The target is the bacterial small ribosomal subunit protein uS15.

Target sequence: MALEKEEKSQLISDFRLHEKDVGSPEVQIAILTKRIRELSKHMQSAPQDFHSKRGLLSIVAKRRKLLDYVKQISPERYGNLLDKLRLRK

Starting minibinder: NKEELKKRLKKLEAIFNVLENFSDKFQEIFDEIREEIRENDGLSDEEKKFLLAIVNIFDNGVKEVLTFPKAPVEFEMELIEAKLS

Co-folded model of the target and the binder:
């Protein structure tokens, strides 16, 4: 399920590095994390929805690529992002 | 049952940590090789540029290989966490 416009705006506001930051890796990772959590919950009630299961794997992979990119350019930003999103280190 | 899920989650965490440690170790290796190239007075600037480009190709390849298995591991952990919440 795609994020609604209002939810996307809130995530951009919460994770921006500065007021104009709408496309940073942190913002993208935050958006993906919310989608992952919603889709993971959906999978509990609809385990036979293989289209959604494949979609979940795809967005988890996209988030991991972005997380690894952030880790490479700034371990500090990576650590802060994991803490803010409550992600495993 | 929840105890079985917690045990499986712990195993997946261990696997993920091994993959992260591999990534970190390879990063250290490539960083050291690049520094040795940069500090080698026996190489011209053009020779250094060529060797650094080769190292960067290998570095990027290793990163792709190690990132690939992390996603399925994380995917399974996300499903288990949703069941436990």
């Amino acid at each position: 399920m795609a994020l609604e416009k209002e939810e996307k705006s809130q995530l951009i506001s919460d994770f921006r590095l500065h007021e104009k930051d709408v496309g940073s890796p942190e913002v993208q990772i935050a958006i993906l994390t919310k989608r992952i959590r919603e889709l993971s919950k959906h999978m509990q009630s609809a385990p036979q929805d293989f289209h959604s299961k494949r979609g979940l794997l795809s967005i988890v992979a996209k988030r991991r690529k972005l997380l690894d990119y952030v880790k490479q350019i700034s371990p500090e930003r990576y650590g802060n992002l994991l803490d803010k999103l409550r992600l495993r280190k | 049952n929840k105890e079985e899920l917690k045990k499986r989650l712990k195993k997946l965490e261990a696997i993920f940590n091994v993959l992260e440690n591999f990534s970190d170790k390879f990063q250290e290796i490539f960083d050291e090789i690049r520094e040795e190239i940069r500090e080698n007075d026996g190489l011209s600037d053009e020779e250094k540029k060529f060797l650094l480009a080769i190292v960067n190709i290998f570095d990027n390849g290793v990163k792709e290989v190690l990132t690939f298995p992390k996603a399925p591991v994380e995917f399974e952990m996300e499903l288990i966490e949703a069941k436990l919440s």

All structures and binding effects described here are computed, not measured.

## Variant 1

Once K70Y and M77E are introduced, the binder is predicted to bind far more weakly. Binder K70 originally forms a salt bridge with target D68, and binder M77 rests against target R88. Tyrosine cannot keep that charge pair, which may matter, but the variant cannot be placed reliably on the target. The starting design stays.

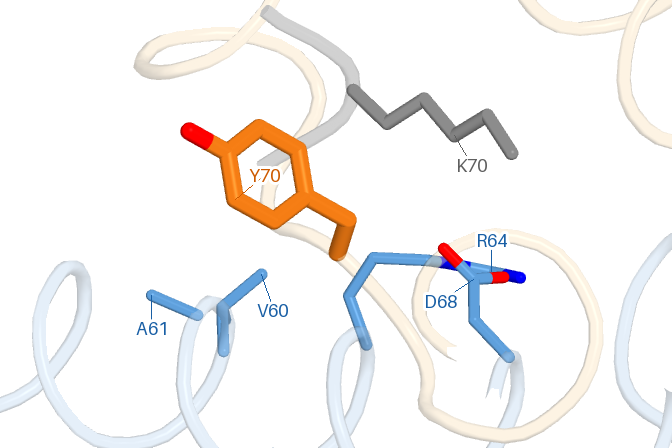
K70Y is overlaid on the earlier pose near target R64 and D68, with the old side chain gray, the new one orange and target residues blue. Dashes in these pictures mark polar contacts in a single prediction; the discussion ignores those that don't recur across predictions.

## Variant 2

The model suggests that E64M with E74K leaves affinity far lower than before. Binder E64 only grazes target K65, whereas binder E74 pairs with target R64. The new arrangement is uncertain, but a lysine at 74 would plausibly turn attraction into repulsion.

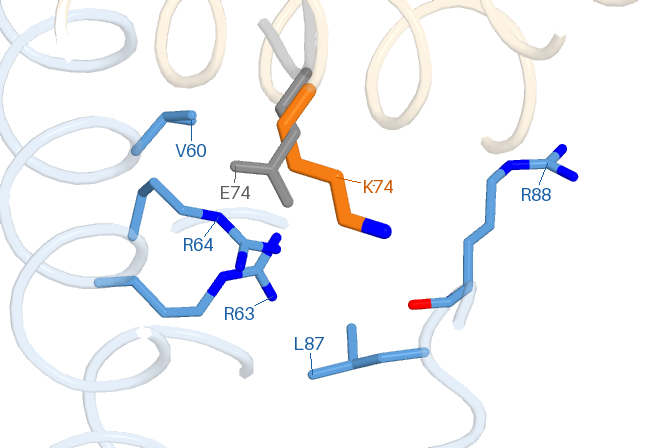
E74K is overlaid on the earlier pose near target V60, R63 and R64.

## Variant 3

Bearing E74M, E78N and A82N, the binder is expected to bind much less strongly. Binder E74 and E78 normally pair with target R64 and R63, while binder A82 fits against target S40 and Q44. No dependable complex emerges, so both lost charge and added bulk remain possible causes.

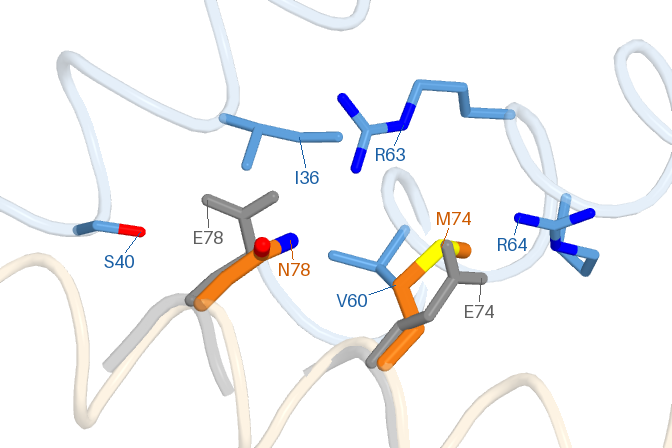
E74M and E78N are overlaid on the earlier pose near target I36, R63 and R64.

## Variant 4

The predicted effect of E74Q, E81W and K83Y on binding is a large reduction. The mutations remove the acids that pair with target R64 and R88 and put a ring where binder K83 meets target Q44. With the new geometry unresolved, their effects cannot be separated.

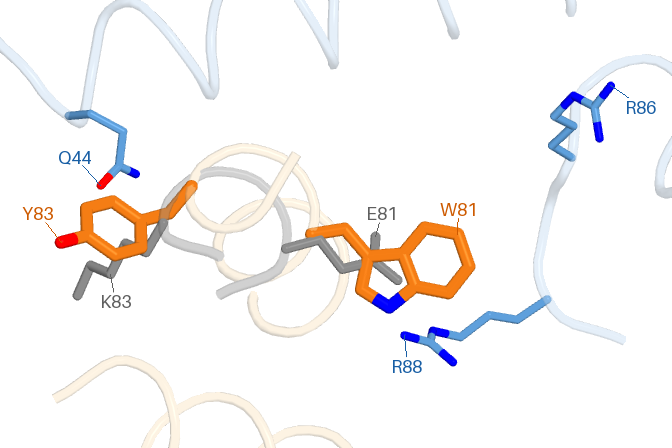
E81W and K83Y are overlaid on the earlier pose near target Q44, R86 and R88.

## Variant 5

Introducing F16N, P72A and A82V lowers the binder's predicted affinity. Binder position 16 trades packing against target R64 for a hydrogen bond to the target K89 backbone, position 72 still only brushes target L57, and the new valine adds contact with target K41. Elsewhere, binder T67 loses its hydrogen bond to target D68, and binder L79 leaves target L56. These losses may outweigh the gains.

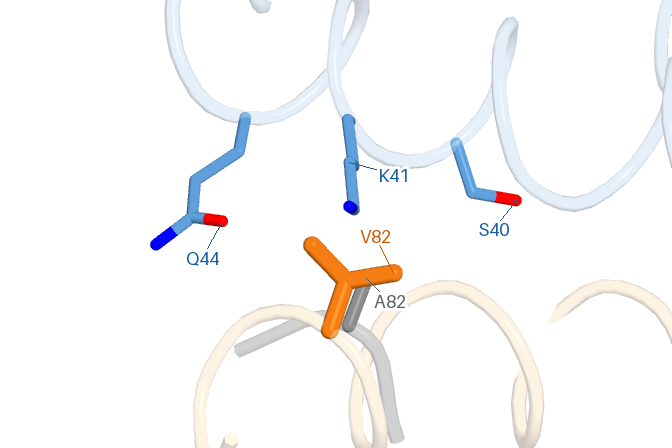
A82V is shown with target S40, K41 and Q44.

## Variant 6

Against the best design so far, E13M, T67N and F75W are predicted to make a far poorer binder. Binder E13 pairs with target R88, binder T67 hydrogen-bonds to target D68, and binder F75 lies against target K53, L56 and L57. Tryptophan may be too large for that mostly nonpolar patch, though no trustworthy structure confirms it.

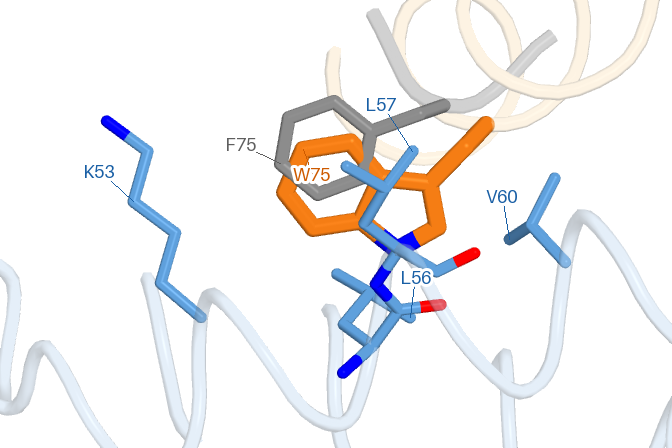
F75W is overlaid on the earlier pose near target K53, L56 and L57.

## Variant 7

Once E13D and E78V are introduced, modelled binding becomes far weaker, and the binder's placement is uncertain. Aspartate keeps the charge at binder position 13 but has less reach toward target R88. Valine could suit target I36, which binder E78 touches, yet cannot replace the salt bridge to target R63.

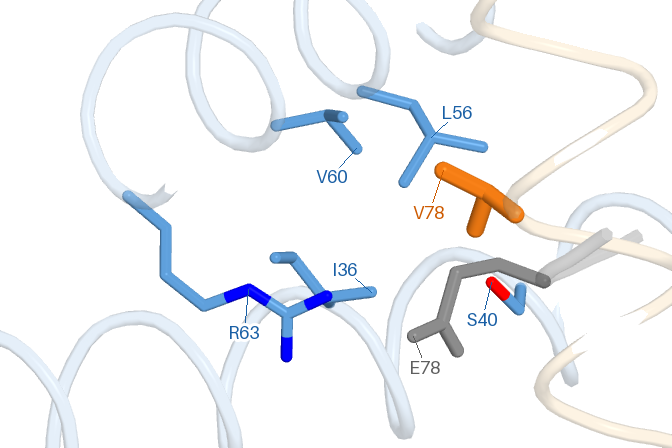
E78V is shown with target I36, V60 and R63.

## Variant 8

The model suggests that K70Q, E78Y and K83A leave affinity much lower. Neutral residues at binder positions 70 and 78 cannot form the original salt bridges to target D68 and R63, and alanine offers target Q44 less surface. Lost charge pairing is a plausible cause, although the new contacts are unknown.

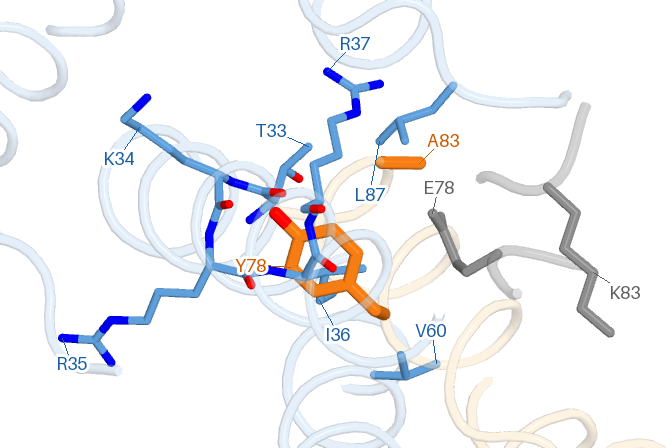
E78Y and K83A are overlaid on the earlier pose near target I36, R37 and V60.

## Variant 9

Bearing K63Q and A71I, the binder is predicted to bind more strongly. Binder A71 reaches only target A61, whereas isoleucine also lies against target R64, probably using the nonpolar stem of the arginine. Binder Q63 keeps little of the lysine's contact with target Q72.

Elsewhere, binder E20 and N60 gain hydrogen bonds to target Y78 and Q72, while binder E13 and E81 lose their salt bridges to target R88. Fuller packing at 71 may explain the improvement, but neither mutation is tested alone. Both are carried forward.

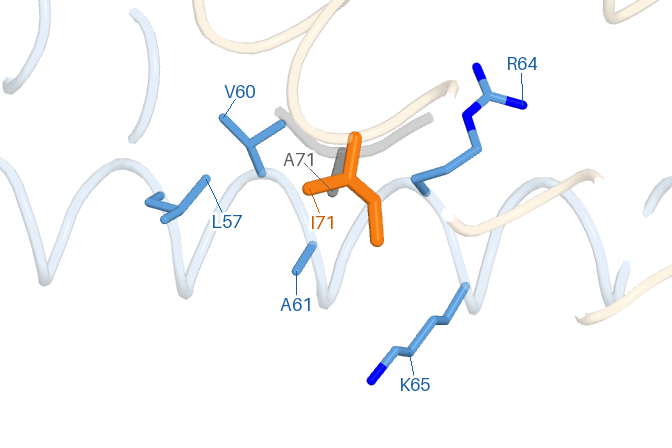
A71I is shown with target V60, A61 and R64.

## Variant 10

The computed effect of S23D, D45E and E81K, judged against variant 9, is a large reduction in binding. Binder S23 only skims target K71, and binder D45 has no lasting target contact. Binder E81 now pairs with target K89, so reversing its charge is a suspect, though no reliable structure shows the result.

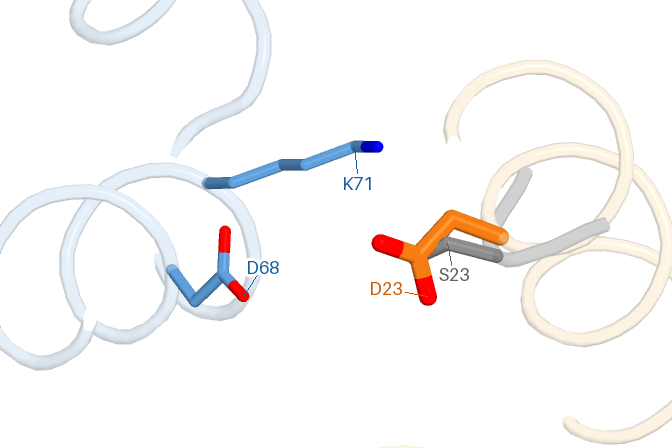
S23D is overlaid on the earlier pose near target D68 and K71.

## Variant 11

Introducing E20H and E78P sharply lowers predicted affinity and leaves the complex ill defined. Binder E20 pairs with target R64 and K71, and binder E78 with target R63. Besides removing a charge, proline lacks the backbone hydrogen a helix needs and may distort the binder's second helix.

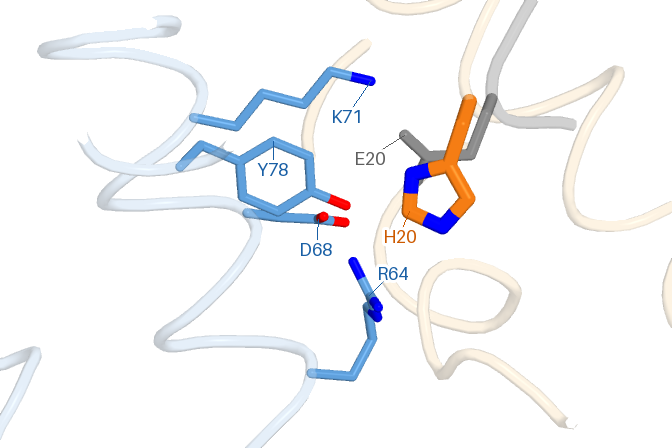
E20H is overlaid on the earlier pose near target R64, D68, K71 and Y78.

## Variant 12

Against the best design so far, K70W, E74W and L79Y are predicted to give a much poorer binder. Large rings replace the residues that pair with target D68, R63 and R64, along with the leucine that meets target M43 and L56. Crowding and lost salt bridges could both contribute, but the binding geometry is unclear.

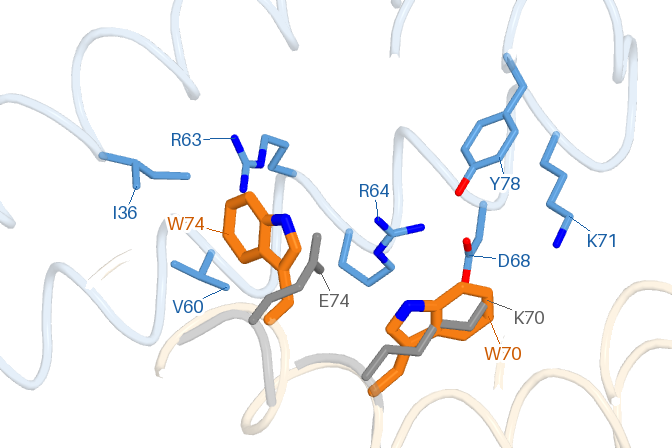
K70W and E74W are overlaid on the earlier pose near target R63, R64 and D68.

## Variant 13

Once E20A, T67I and L79F are introduced, expected binding becomes far weaker. Alanine cannot make the polar contacts of binder E20, isoleucine lacks threonine's hydroxyl for bonding to target D68, and phenylalanine may fit poorly against target M43 and L56. Without a settled structure, none can be singled out.

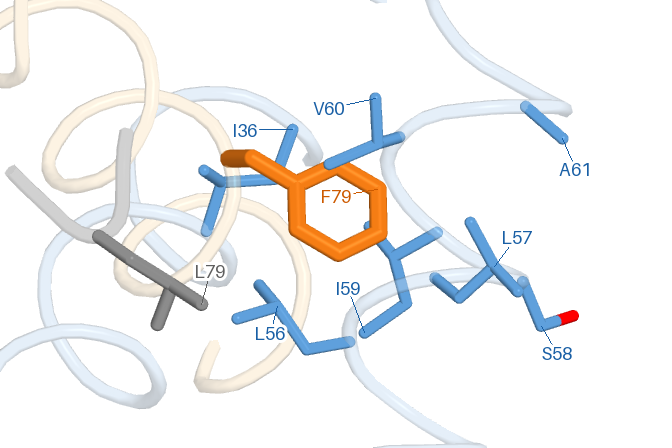
L79F is overlaid on the earlier pose near target I36, L56 and V60.

## Variant 14

The model suggests that E4A, E20Q and K83A leave affinity higher than before. With either side chain, binder position 4 has no lasting target contact and position 83 only grazes target Q44. Binder E20 pairs with target R64 and K71 but also sits near the negative target D68. Glutamine gives up those salt bridges, removes the repulsion, keeps the hydrogen bond to target Y78 and adds one to the target K89 backbone.

Binder E13 and M77 also regain contacts with target R88. A neutral amide plausibly suits this patch of mixed charge, although E20Q is not tested alone. All three mutations are carried forward.

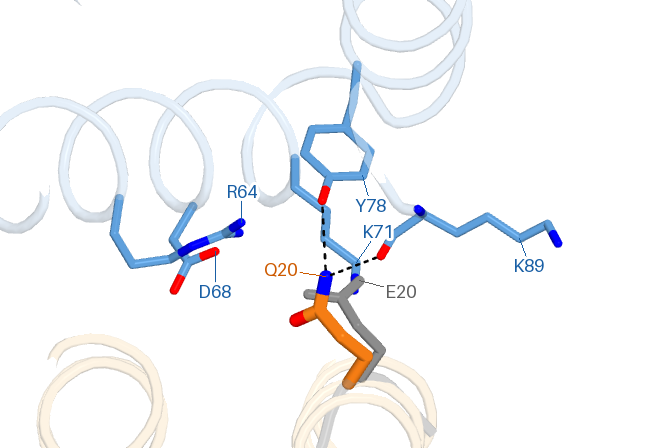
E20Q is shown with target R64, D68, K71, Y78 and K89.

## Variant 15

Bearing E13D and E78Y, the binder is predicted to bind far less strongly than variant 14. As in variant 7, the acid facing target R88 is shortened and the one facing target R63 is removed. Weaker pairing with these arginines is a reasonable inference, but the new contacts cannot be assigned.

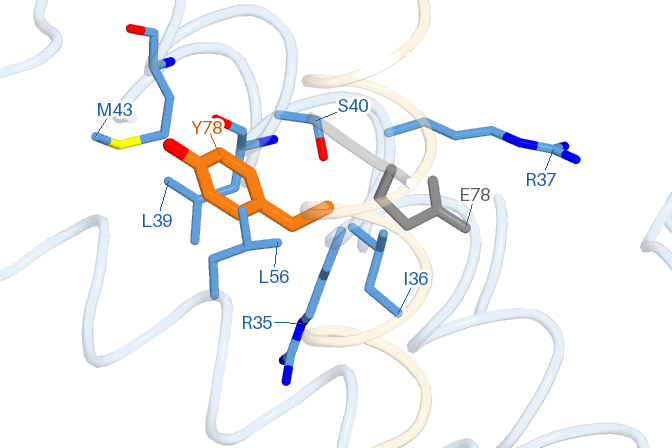
E78Y is overlaid on the earlier pose near target I36, S40 and M43.

## Variant 16

The modelled effect of I71A and E78Y on binding is a large reduction, with no dependable placement. Alanine removes the bulk that reaches target R64, and tyrosine cannot form the salt bridge to target R63. Every replacement of binder E78 so far fares badly, though always alongside other mutations.

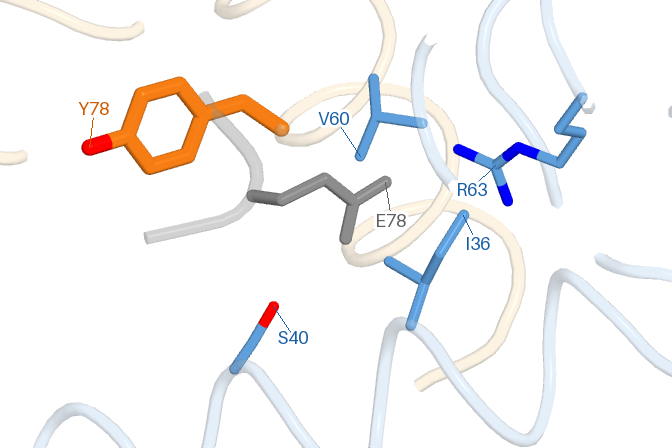
E78Y is overlaid on the earlier pose near target I36, V60 and R63.

## Variant 17

Introducing I71A and L79V greatly lowers computed affinity. Binder A71 still touches target A61 but loses target R64. Binder V79 keeps the backbone hydrogen bond to target Q44 but no longer reaches target M43 or L56. A new salt bridge between binder E64 and target K65 does not rescue the design, suggesting that nonpolar side chains here need enough length to reach their partners.

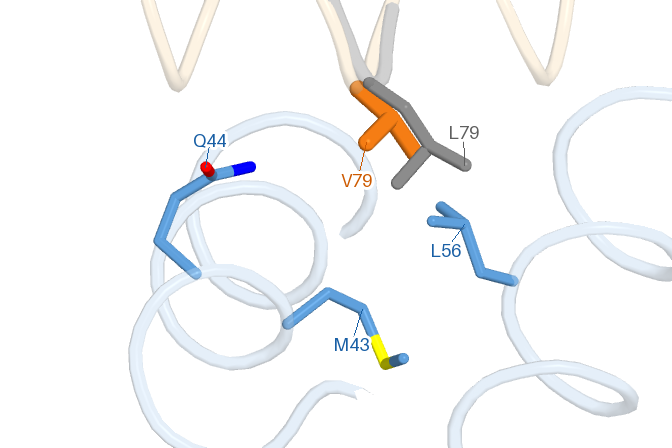
L79V is shown with target M43, Q44 and L56.

## Variant 18

Against the best design so far, F16Y, Q27H and T67A are predicted to make a poorer binder. Binder Y16 exchanges packing against target R64 for hydrogen bonds to it and to the target R88 backbone. However, binder H27 loses glutamine's bonds to the backbone of target K71 and Q72, and binder A67 loses the bond to target D68. The salt bridge from binder K70 to target D68 also disappears. The tyrosine's gains apparently fail to offset this thinner polar network.

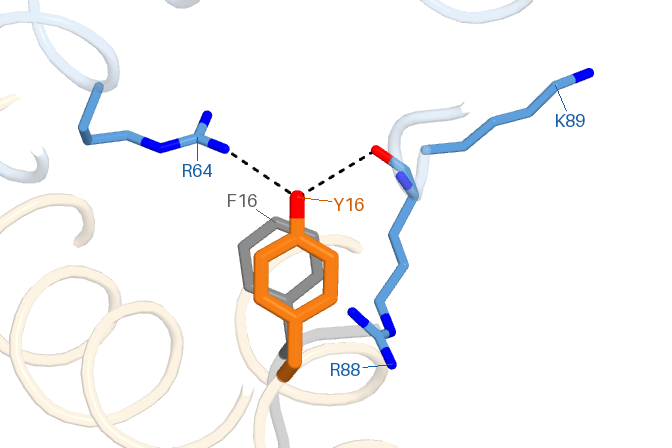
F16Y is shown with target R64, R88 and K89.

## Variant 19

Once F16L, D59R and M77D are introduced, predicted binding becomes far weaker. Binder F16 and M77 lie against target R64 and R88, while binder D59 only brushes target Q72. Aspartate might attract the arginine, but it offers less packing surface than methionine and suits a helix less well. The complex is too uncertain to confirm this.

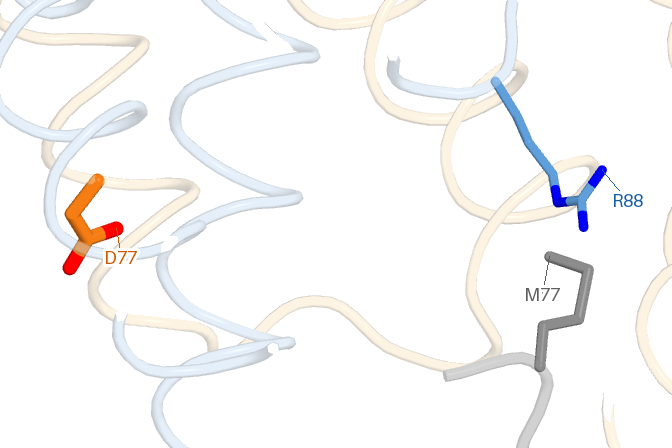
M77D is overlaid on the earlier pose near target R88.

## What the target wants

The best design overall is variant 14, which carries E4A, E20Q, K63Q, A71I and K83A. It is predicted to bind far better than the starting design, through a confidently modelled interface.

Final sequence: NKEALKKRLKKLEAIFNVLQNFSDKFQEIFDEIREEIRENDGLSDEEKKFLLAIVNIFDNGVQEVLTFPKIPVEFEMELIEAALS

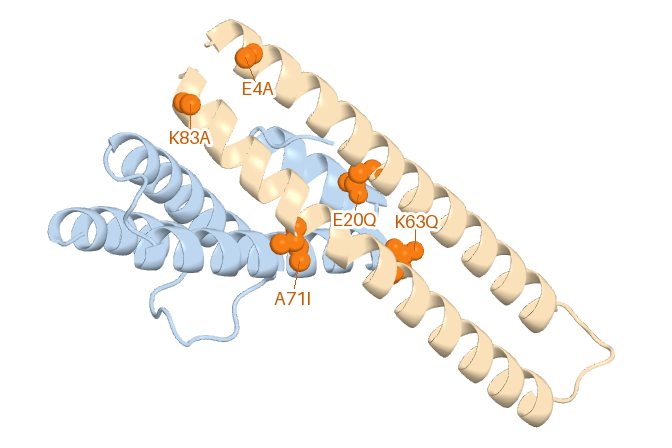
The final complex shows the target in pale blue, the binder in pale orange and the mutated side chains as orange spheres.

The predictions favor a binder whose second helix combines nonpolar packing with complementary charge. Binder I71 covers target A61 and R64, binder F75 meets target L56, L57 and V60, and binder L79 reaches target M43 and L56. Acids at binder positions 74 and 78 face target R63 and R64, while binder E13, M77 and E81 surround target R88.

Polar contacts complete the interface. Binder T67 and K70 engage target D68, binder D24, Q27 and N60 hold the stretch at target K71 and Q72, and a neutral amide at binder position 20 appears to suit its mixed-charge surroundings.

The predictions disfavor removing or reversing the acids at binder positions 74, 78 and 81, shrinking 71 and 79, placing larger rings at 75 or 79, putting an acid at 77, and giving up the bonds to target D68. Because every variant combines mutations, these preferences are inferred from patterns across the designs.